Nanobody design against a bacterial plasmid maintenance system killer protein

Target, plasmid maintenance system killer protein: MIQSFADKRTQELYSKGESKKLPSDVASRAARKLEYVNLATQLEDLKVPPGNRLHPLSGKRQGQHAISINDQWRICFRFEDGDAYDVEICDYH

Starting nanobody, numbered sequentially along the chain: QLQLVESGGGLVQAGGSMRLSCAASRNYEIIFSGWHRQAPGKQRELVAKIHDTSASYADSVKGRFTISRDNTKNTVYLQMNSLKVEDTAVYYCAALVKDELGPYWGQGTQVTVSS

The two are predicted to dock like this:
Amino acid sequence: MIQSFADKRTQELYSKGESKKLPSDVASRAARKLEYVNLATQLEDLKVPPGNRLHPLSGKRQGQHAISINDQWRICFRFEDGDAYDVEICDYH
Amino acid sequence: QLQLVESGGGLVQAGGSMRLSCAASRNYEIIFSGWHRQAPGKQRELVAKIHDTSASYADSVKGRFTISRDNTKNTVYLQMNSLKVEDTAVYYCAALVKDELGPYWGQGTQVTVSS
Repeated sequence: MIQSFADKRTQELYSKGESKKLPSDVASRAARKLEYVNLATQLEDLKVPPGNRLHPLSGKRQGQHAISINDQWRICFRFEDGDAYDVEICDYH
Repeated sequence: QLQLVESGGGLVQAGGSMRLSCAASRNYEIIFSGWHRQAPGKQRELVAKIHDTSASYADSVKGRFTISRDNTKNTVYLQMNSLKVEDTAVYYCAALVKDELGPYWGQGTQVTVSS
């Protein structure tokens, strides 16, 4: 389950289903993708659907993973024992 | 297209029990099932989830709620015991199928726990 968020806009989107700080199409898709993170029981579960493009992150985000929202946006998180932490909607670098 | 229909909600006294059901309209390959709830003025929370036989629970319901799945009936259950007034909420079932469609949601069922 999602246990924590890294920023306010991600938390607002999760709780309200919308955010004025994101493009409306990104907000809608991100809200759906957050439920995949919420329902997953193990990290490998997020490989489905394949459009999630689950991958590990490196550098300052080492120990985190991401799933894709679109070509410019992703959901970043730590995943441990069926729970997700520091969940954040962020752009690609 | 998958439709989820919740049933079993209603009014119950504190300390009582209730079982919610979530029937799927078709025999899809469901990967995950979960129960969320939303109380007035609160944010929606996932209270139970199941994948195969592996279940997990929010701390607020652990030891009181049990999620189970009957694949022969394509139905997911939430057994709620030792109900408290703070369990009063609309309960929603959710399912994730193998395709890129979803997650799918039920319409919600009201659970009211009176003291």

All structures and binding outcomes described here were computed predictions, and none was measured in an experiment.

Trial 1. Val97Leu, in CDR3 of the starting binder, left predicted binding essentially unchanged. Neither valine nor the slightly longer leucine made a steady contact with the target, so the extra carbon apparently had nothing to pack against. The starting design remained the parent, the best design so far and the base for the next mutation.

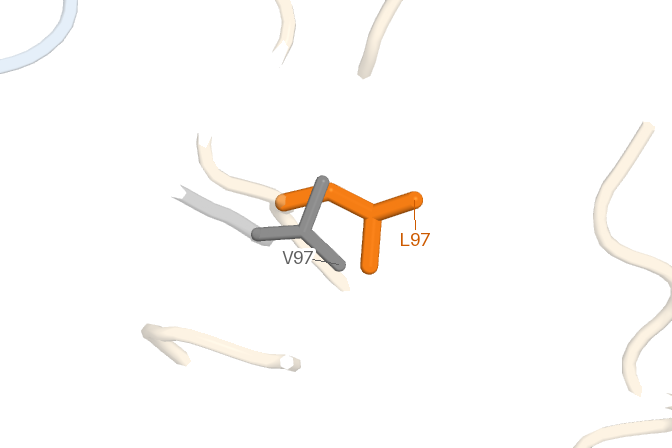
Val97Leu, with the old side chain in gray and the new in orange; target residues, blue in close-ups, are too distant to appear here. The close-ups each come from a single predicted structure, whose polar contacts are dashed; the description keeps to bonds found in a majority of the models.

Trial 2. Phe32Tyr in CDR1 and Lys98Ile in CDR3 together reduced predicted binding. Binder Phe32 had rested against target Leu39, Ala40 and Asp45, while Lys98 only grazed target Val48. The variant could not be placed reliably on the target. The added hydroxyl may have been hard to accommodate, but its effect could not be separated from the loss of the lysine. The parent was kept.

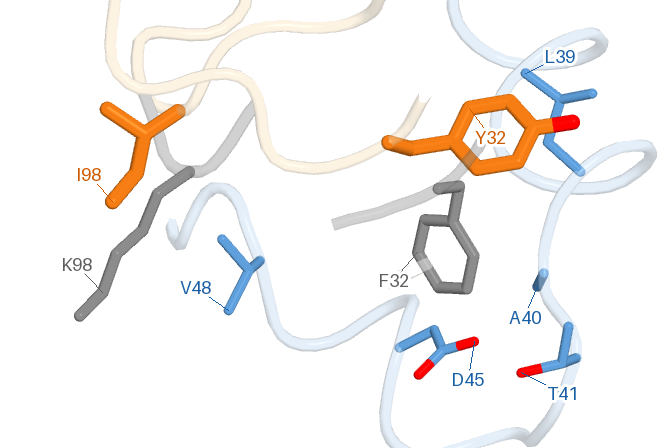
Phe32Tyr and Lys98Ile with target Leu39, Ala40, Thr41, Asp45 and Val48.

Trial 3. His51Ser and Ser54Lys, both in CDR2, gave a predicted gain. The smaller Ser51 kept the histidine's hydrogen bond to target Thr41, and the long Lys54 side chain lay against that same threonine, where Ser54 had made no lasting contact. The backbone of binder Gly102 also gained a hydrogen bond to target Arg32. Fuller coverage of Thr41 plausibly helped, though neither mutation was tested alone. This variant became the parent.

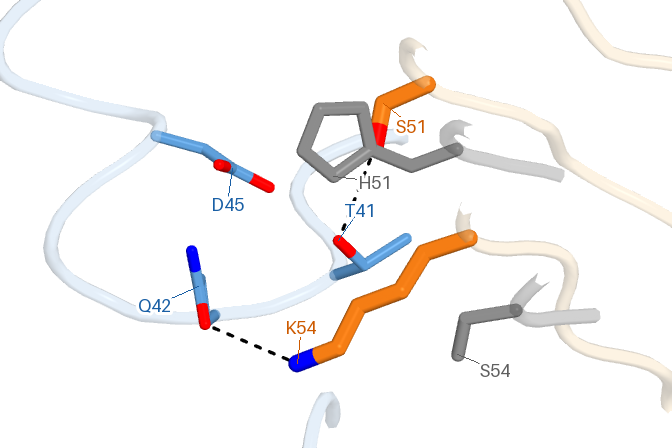
His51Ser and Ser54Lys with target Thr41, Gln42 and Asp45.

Trial 4. With Pro103Trp in CDR3, predicted affinity fell sharply. Binder Pro103 had sat against Arg32 and Glu35 on a target helix, and no dependable binding arrangement emerged for the variant. Tryptophan was probably too bulky for this spot, and it also removed proline's restraint on the loop backbone. The mutation was dropped.

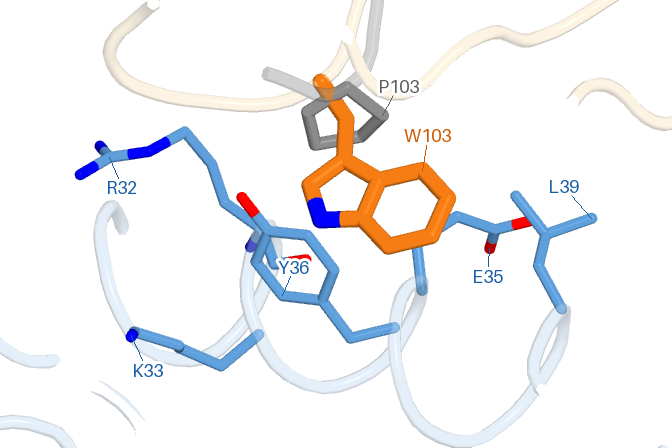
Pro103Trp laid onto the parent's pose, with target Arg32, Glu35, Tyr36 and Leu39.

Trial 5. Phe32Tyr, Lys49Tyr and Leu96Trp, one in each CDR, produced a large predicted loss. Binder Lys49 had hydrogen-bonded to the backbone of target Asn38, Ala40 and Gly82 while lying against Met1, Leu39 and Thr41. Binder Phe32 had touched target Leu39 and Asp45, and binder Leu96 had touched Tyr36 and Leu39. Three larger side chains may have crowded Leu39, but the variant's placement was too uncertain to show this. None was carried forward.

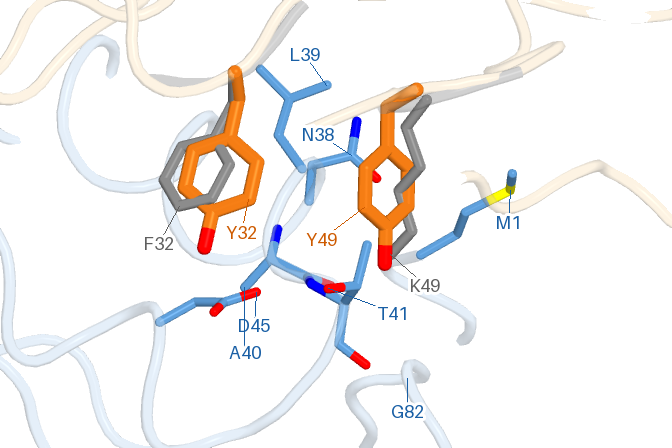
Lys49Tyr and Phe32Tyr laid onto the parent's pose, with target Asn38, Leu39, Ala40, Asp45 and Gly82.

Trial 6. Lys49Phe, made alone in CDR2, greatly reduced predicted binding. No reliable complex was obtained. Lysine's ammonium group can donate hydrogen bonds to backbone carbonyls, here those of target Asn38, Ala40 and Gly82, whereas a phenyl ring cannot. The site therefore appeared to need a flexible chain with a polar tip, and losing Lys49 might have been enough to explain trial 5. The parent stood.

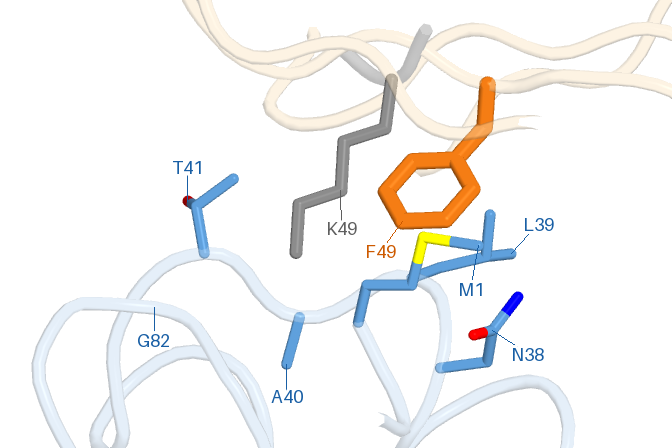
Lys49Phe with target Met1, Asn38, Leu39, Ala40, Thr41 and Gly82.

Trial 7. Ala58Trp in CDR2 and Leu96Ile in CDR3 improved predicted binding. Binder Ala58 had scarcely reached target Met1, whereas the broad indole of Trp58 covered Met1 and Gln3. Ile96 kept the leucine's partners, target Tyr36 and Leu39. The added packing at the target's N-terminus was a plausible cause, although a better fit of isoleucine could not be excluded. Both mutations entered the parent.

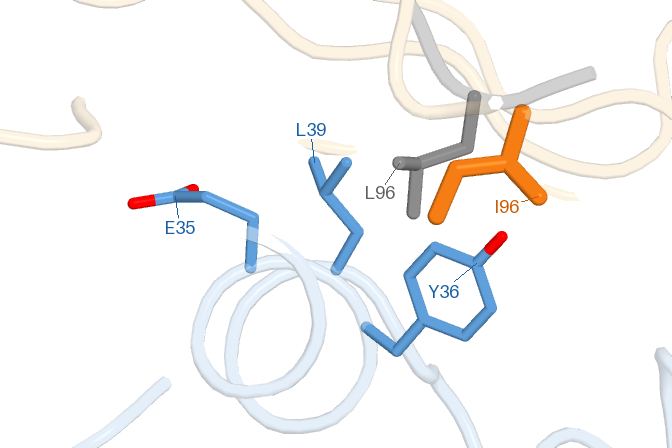
Leu96Ile with target Glu35, Tyr36 and Leu39.

Trial 8. For Ile31Tyr in CDR1 with Asp99Ile in CDR3, the predicted effect was about neutral. Binder position 31 met target Val48 with either side chain, and position 99 had no steady partner before or after. Binder Glu100 lost its packing with target Pro49 and its hydrogen bond to the Gly51 backbone. Meanwhile binder Leu101 reached Pro49, and binder Gln43 hydrogen-bonded to target Ser15. These exchanges may have cancelled out, and the parent was retained.

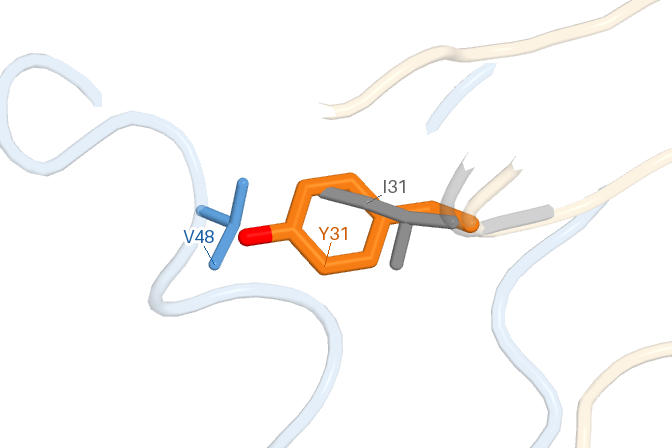
Ile31Tyr with target Val48.

Trial 9. Gly34Val in CDR1 and Ile96Met in CDR3 were expected to hurt binding badly. Val34, like the glycine, only brushed target Leu39, and Met96 kept target Tyr36 but lost Leu39. The binder shifted: its Lys49 and Glu100 formed salt bridges with target Asp45 and Lys33, while its framework residues His36, Gln43 and Leu46 lost contacts with target Glu35, Ser15 and Asn38, respectively. The new charge pairs apparently could not make up for the disturbed fit. Both mutations were discarded.

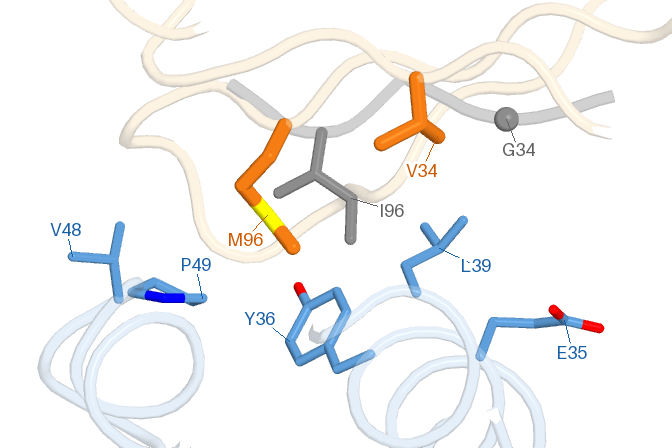
Ile96Met and Gly34Val with target Glu35, Tyr36, Leu39, Val48 and Pro49.

Trial 10. Phe32Arg in CDR1 raised predicted affinity. In this parent, binder Phe32 packed only against target Asp45, an acidic partner for a nonpolar ring. Arginine preserved that packing and added a salt bridge to the carboxylate. This seemed to outweigh the loss of the hydrogen bond between binder Glu100 and the target Gly51 backbone. The variant became the parent.

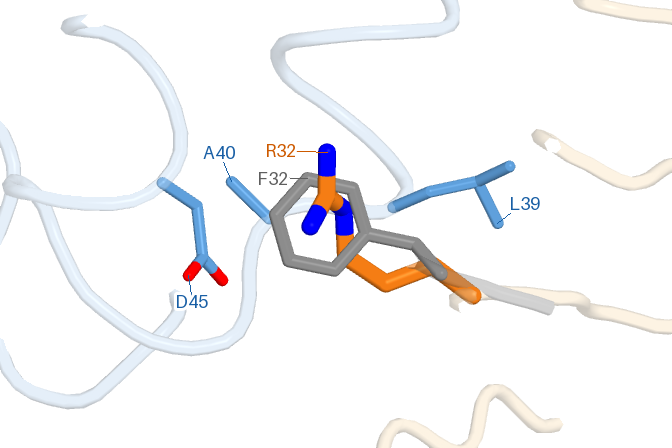
Phe32Arg with target Leu39, Ala40 and Asp45.

Trial 11. Ala55Thr in CDR2 made no clear difference to predicted binding. Neither side chain engaged the target consistently. The neighbouring binder Lys54 gained a salt bridge with target Asp81 and a hydrogen bond to its backbone, so the contacts alone did not explain the flat result. The mutation was not kept.

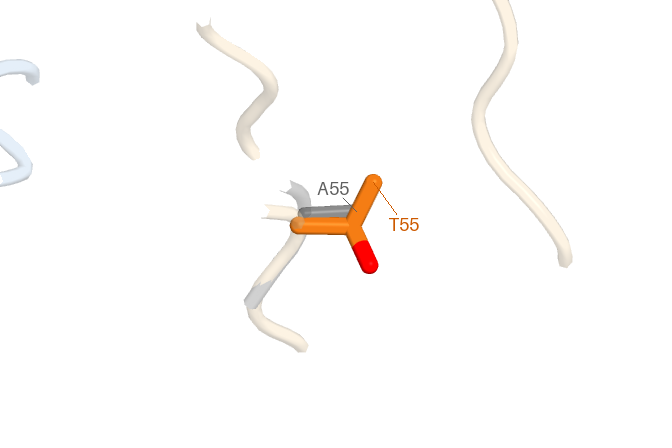
Ala55Thr, with no target residue near enough to be drawn.

Trial 12. Arg32Lys and Ser33Gly in CDR1, combined with Ser51Asn in CDR2, had a strongly negative predicted effect. In the parent, binder Arg32 paired with target Asp45, Ser33 lightly touched target Leu39, and Ser51 both packed against and hydrogen-bonded to target Thr41. The variant had no trustworthy position on the target. Glycine may have loosened the backbone, or the other mutations may have spoiled polar contacts, but no cause was isolated. The parent stayed.

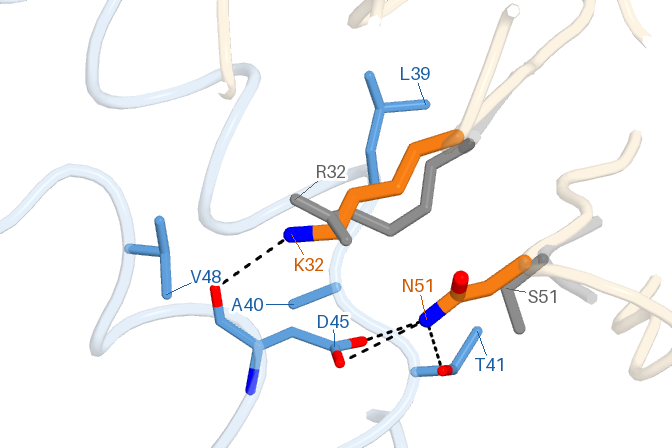
Binder Arg32Lys and Ser51Asn with target Leu39, Ala40, Thr41, Asp45 and Val48.

Trial 13. Ala94Tyr, at the base of CDR3, caused a steep fall in predicted affinity. The alanine had made only glancing contact with target Glu35 and Leu39, and the tyrosine variant yielded no convincing complex. The light contact probably concealed a tight space, with room for a methyl group but not an aromatic ring. Ala94 was retained.

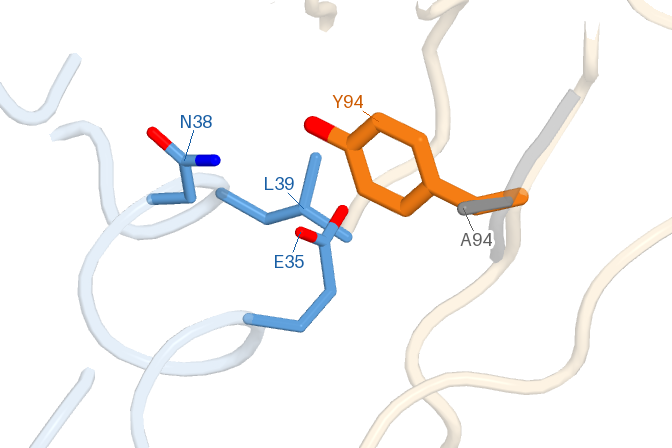
Ala94Tyr laid onto the parent's pose, with target Glu35, Asn38 and Leu39.

Trial 14. Arg32Val in CDR1, Ser56Met in CDR2 and Pro103Ile in CDR3 were together expected to help binding. Val32 gave up the salt bridge but packed against target Leu39 as well as Asp45. Met56 reached target Gly82, whereas the serine had only skimmed target Met1. Ile103 kept target Glu35 and Tyr36 and exchanged target Arg32 for Leu39. Binder Ile31 and His36 also gained packing with target Asp45 and Leu39, respectively. Broader nonpolar contact may have helped, and all three mutations passed into the parent.

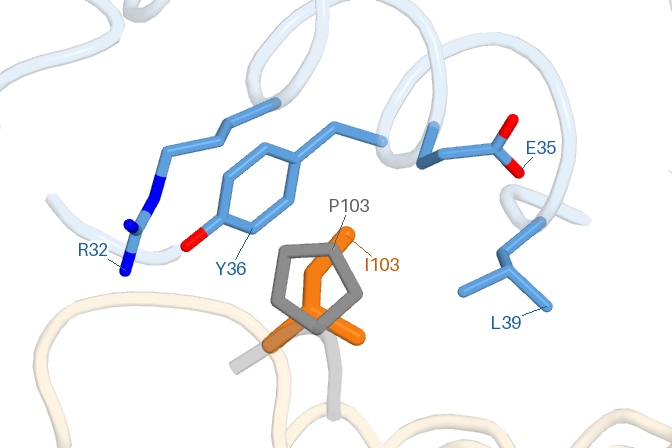
Pro103Ile with target Arg32, Glu35, Tyr36 and Leu39.

Trial 15. Ile103Pro, a reversion in CDR3, improved predicted binding. Proline regained target Arg32 while keeping Glu35, Tyr36 and Leu39. Binder Lys98 settled against target Val48, and binder Glu100 replaced Leu101 at target Pro49 and recovered its hydrogen bond to the Gly51 backbone. The rigid ring probably held the loop in a more suitable shape. This implied that the predicted gain in trial 14 came from Arg32Val, Ser56Met or both. The revertant became the parent.

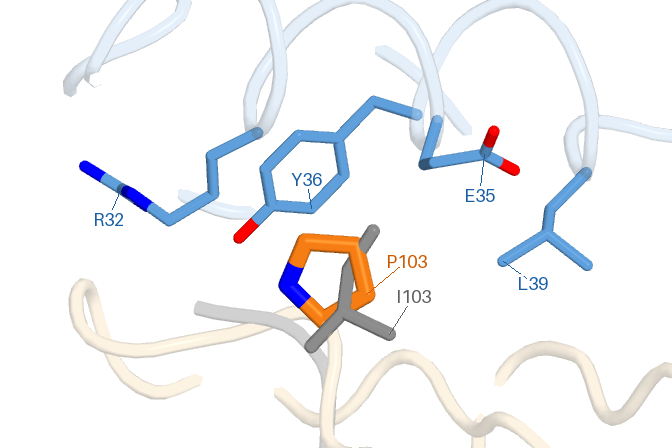
Ile103Pro with target Arg32, Glu35, Tyr36 and Leu39.

Trial 16. Ile31Val in CDR1, Lys54Asn in CDR2 and Asp99Tyr in CDR3 brought a predicted loss. Binder Lys54 had packed against target Thr41, hydrogen-bonded to its backbone and formed a salt bridge with Asp81, but the shorter, neutral asparagine hardly reached Thr41. Val31 rested on target Asp45, and Tyr99 found no steady partner. Binder Glu100 lost target Pro49 and Gly51, and binder Gly102 lost its hydrogen bond to target Arg32. The losses in either CDR2 or CDR3 could have been responsible. The parent was kept.

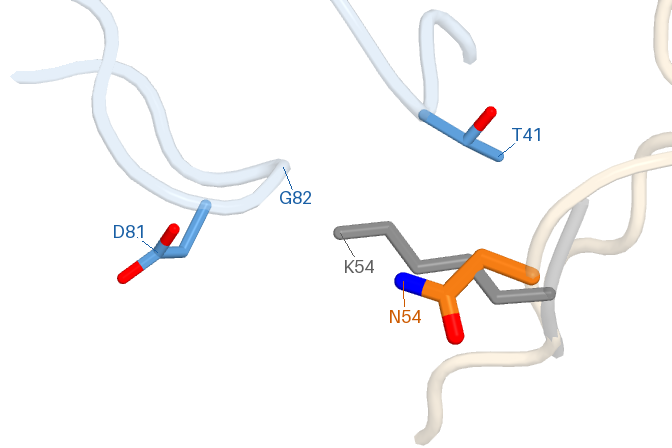
Lys54Asn with target Thr41, Asp81 and Gly82.

The best design came from trial 15 and carried Phe32Val, His51Ser, Ser54Lys, Ser56Met, Ala58Trp and Leu96Ile. Its predicted binding was greatly improved over the start, and its interface was modelled with confidence.

Final nanobody: QLQLVESGGGLVQAGGSMRLSCAASRNYEIIVSGWHRQAPGKQRELVAKISDTKAMYWDSVKGRFTISRDNTKNTVYLQMNSLKVEDTAVYYCAAIVKDELGPYWGQGTQVTVSS

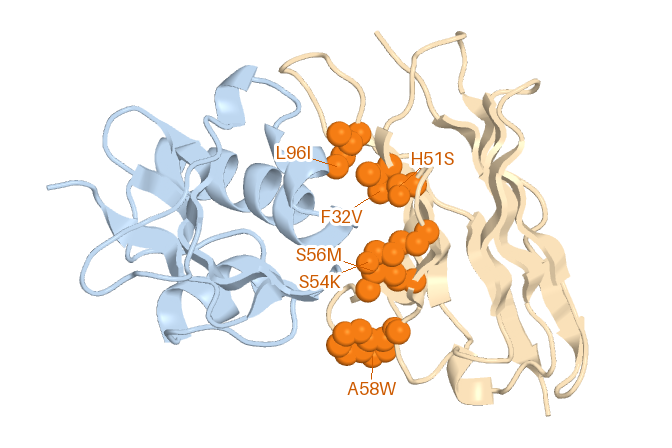
The final complex, with the target in pale blue, the binder in pale orange and side chains that differ from the start as orange spheres.

The predictions favored a binder that surrounded target Leu39 with close packing, supplied by Val32, His36, Leu46, Ile96 and Pro103, and anchored itself to the nearby target backbone through Lys49. Proline at binder position 103 was preferred over both isoleucine and tryptophan, with neighbouring Gly102 hydrogen-bonding to target Arg32 and Tyr36, and Glu100 to target Gly51. Framework His36 and Trp105 engaged target Glu35. Binder position 32 offered alternatives: arginine paired with target Asp45, while valine, tested only alongside Met56, packed against Leu39 and Asp45.

In CDR2, the favored designs combined a small hydrogen-bonding Ser51 at target Thr41, a long, positive Lys54 reaching target Asp81, and hydrophobic Met56 and Trp58 covering target Gly82 and the N-terminus, although none of these was tested alone. The predictions argued most clearly against aromatic side chains at binder positions 49, 94 and 103, and against the combination of Val34 and Met96, which added salt bridges but displaced framework contacts.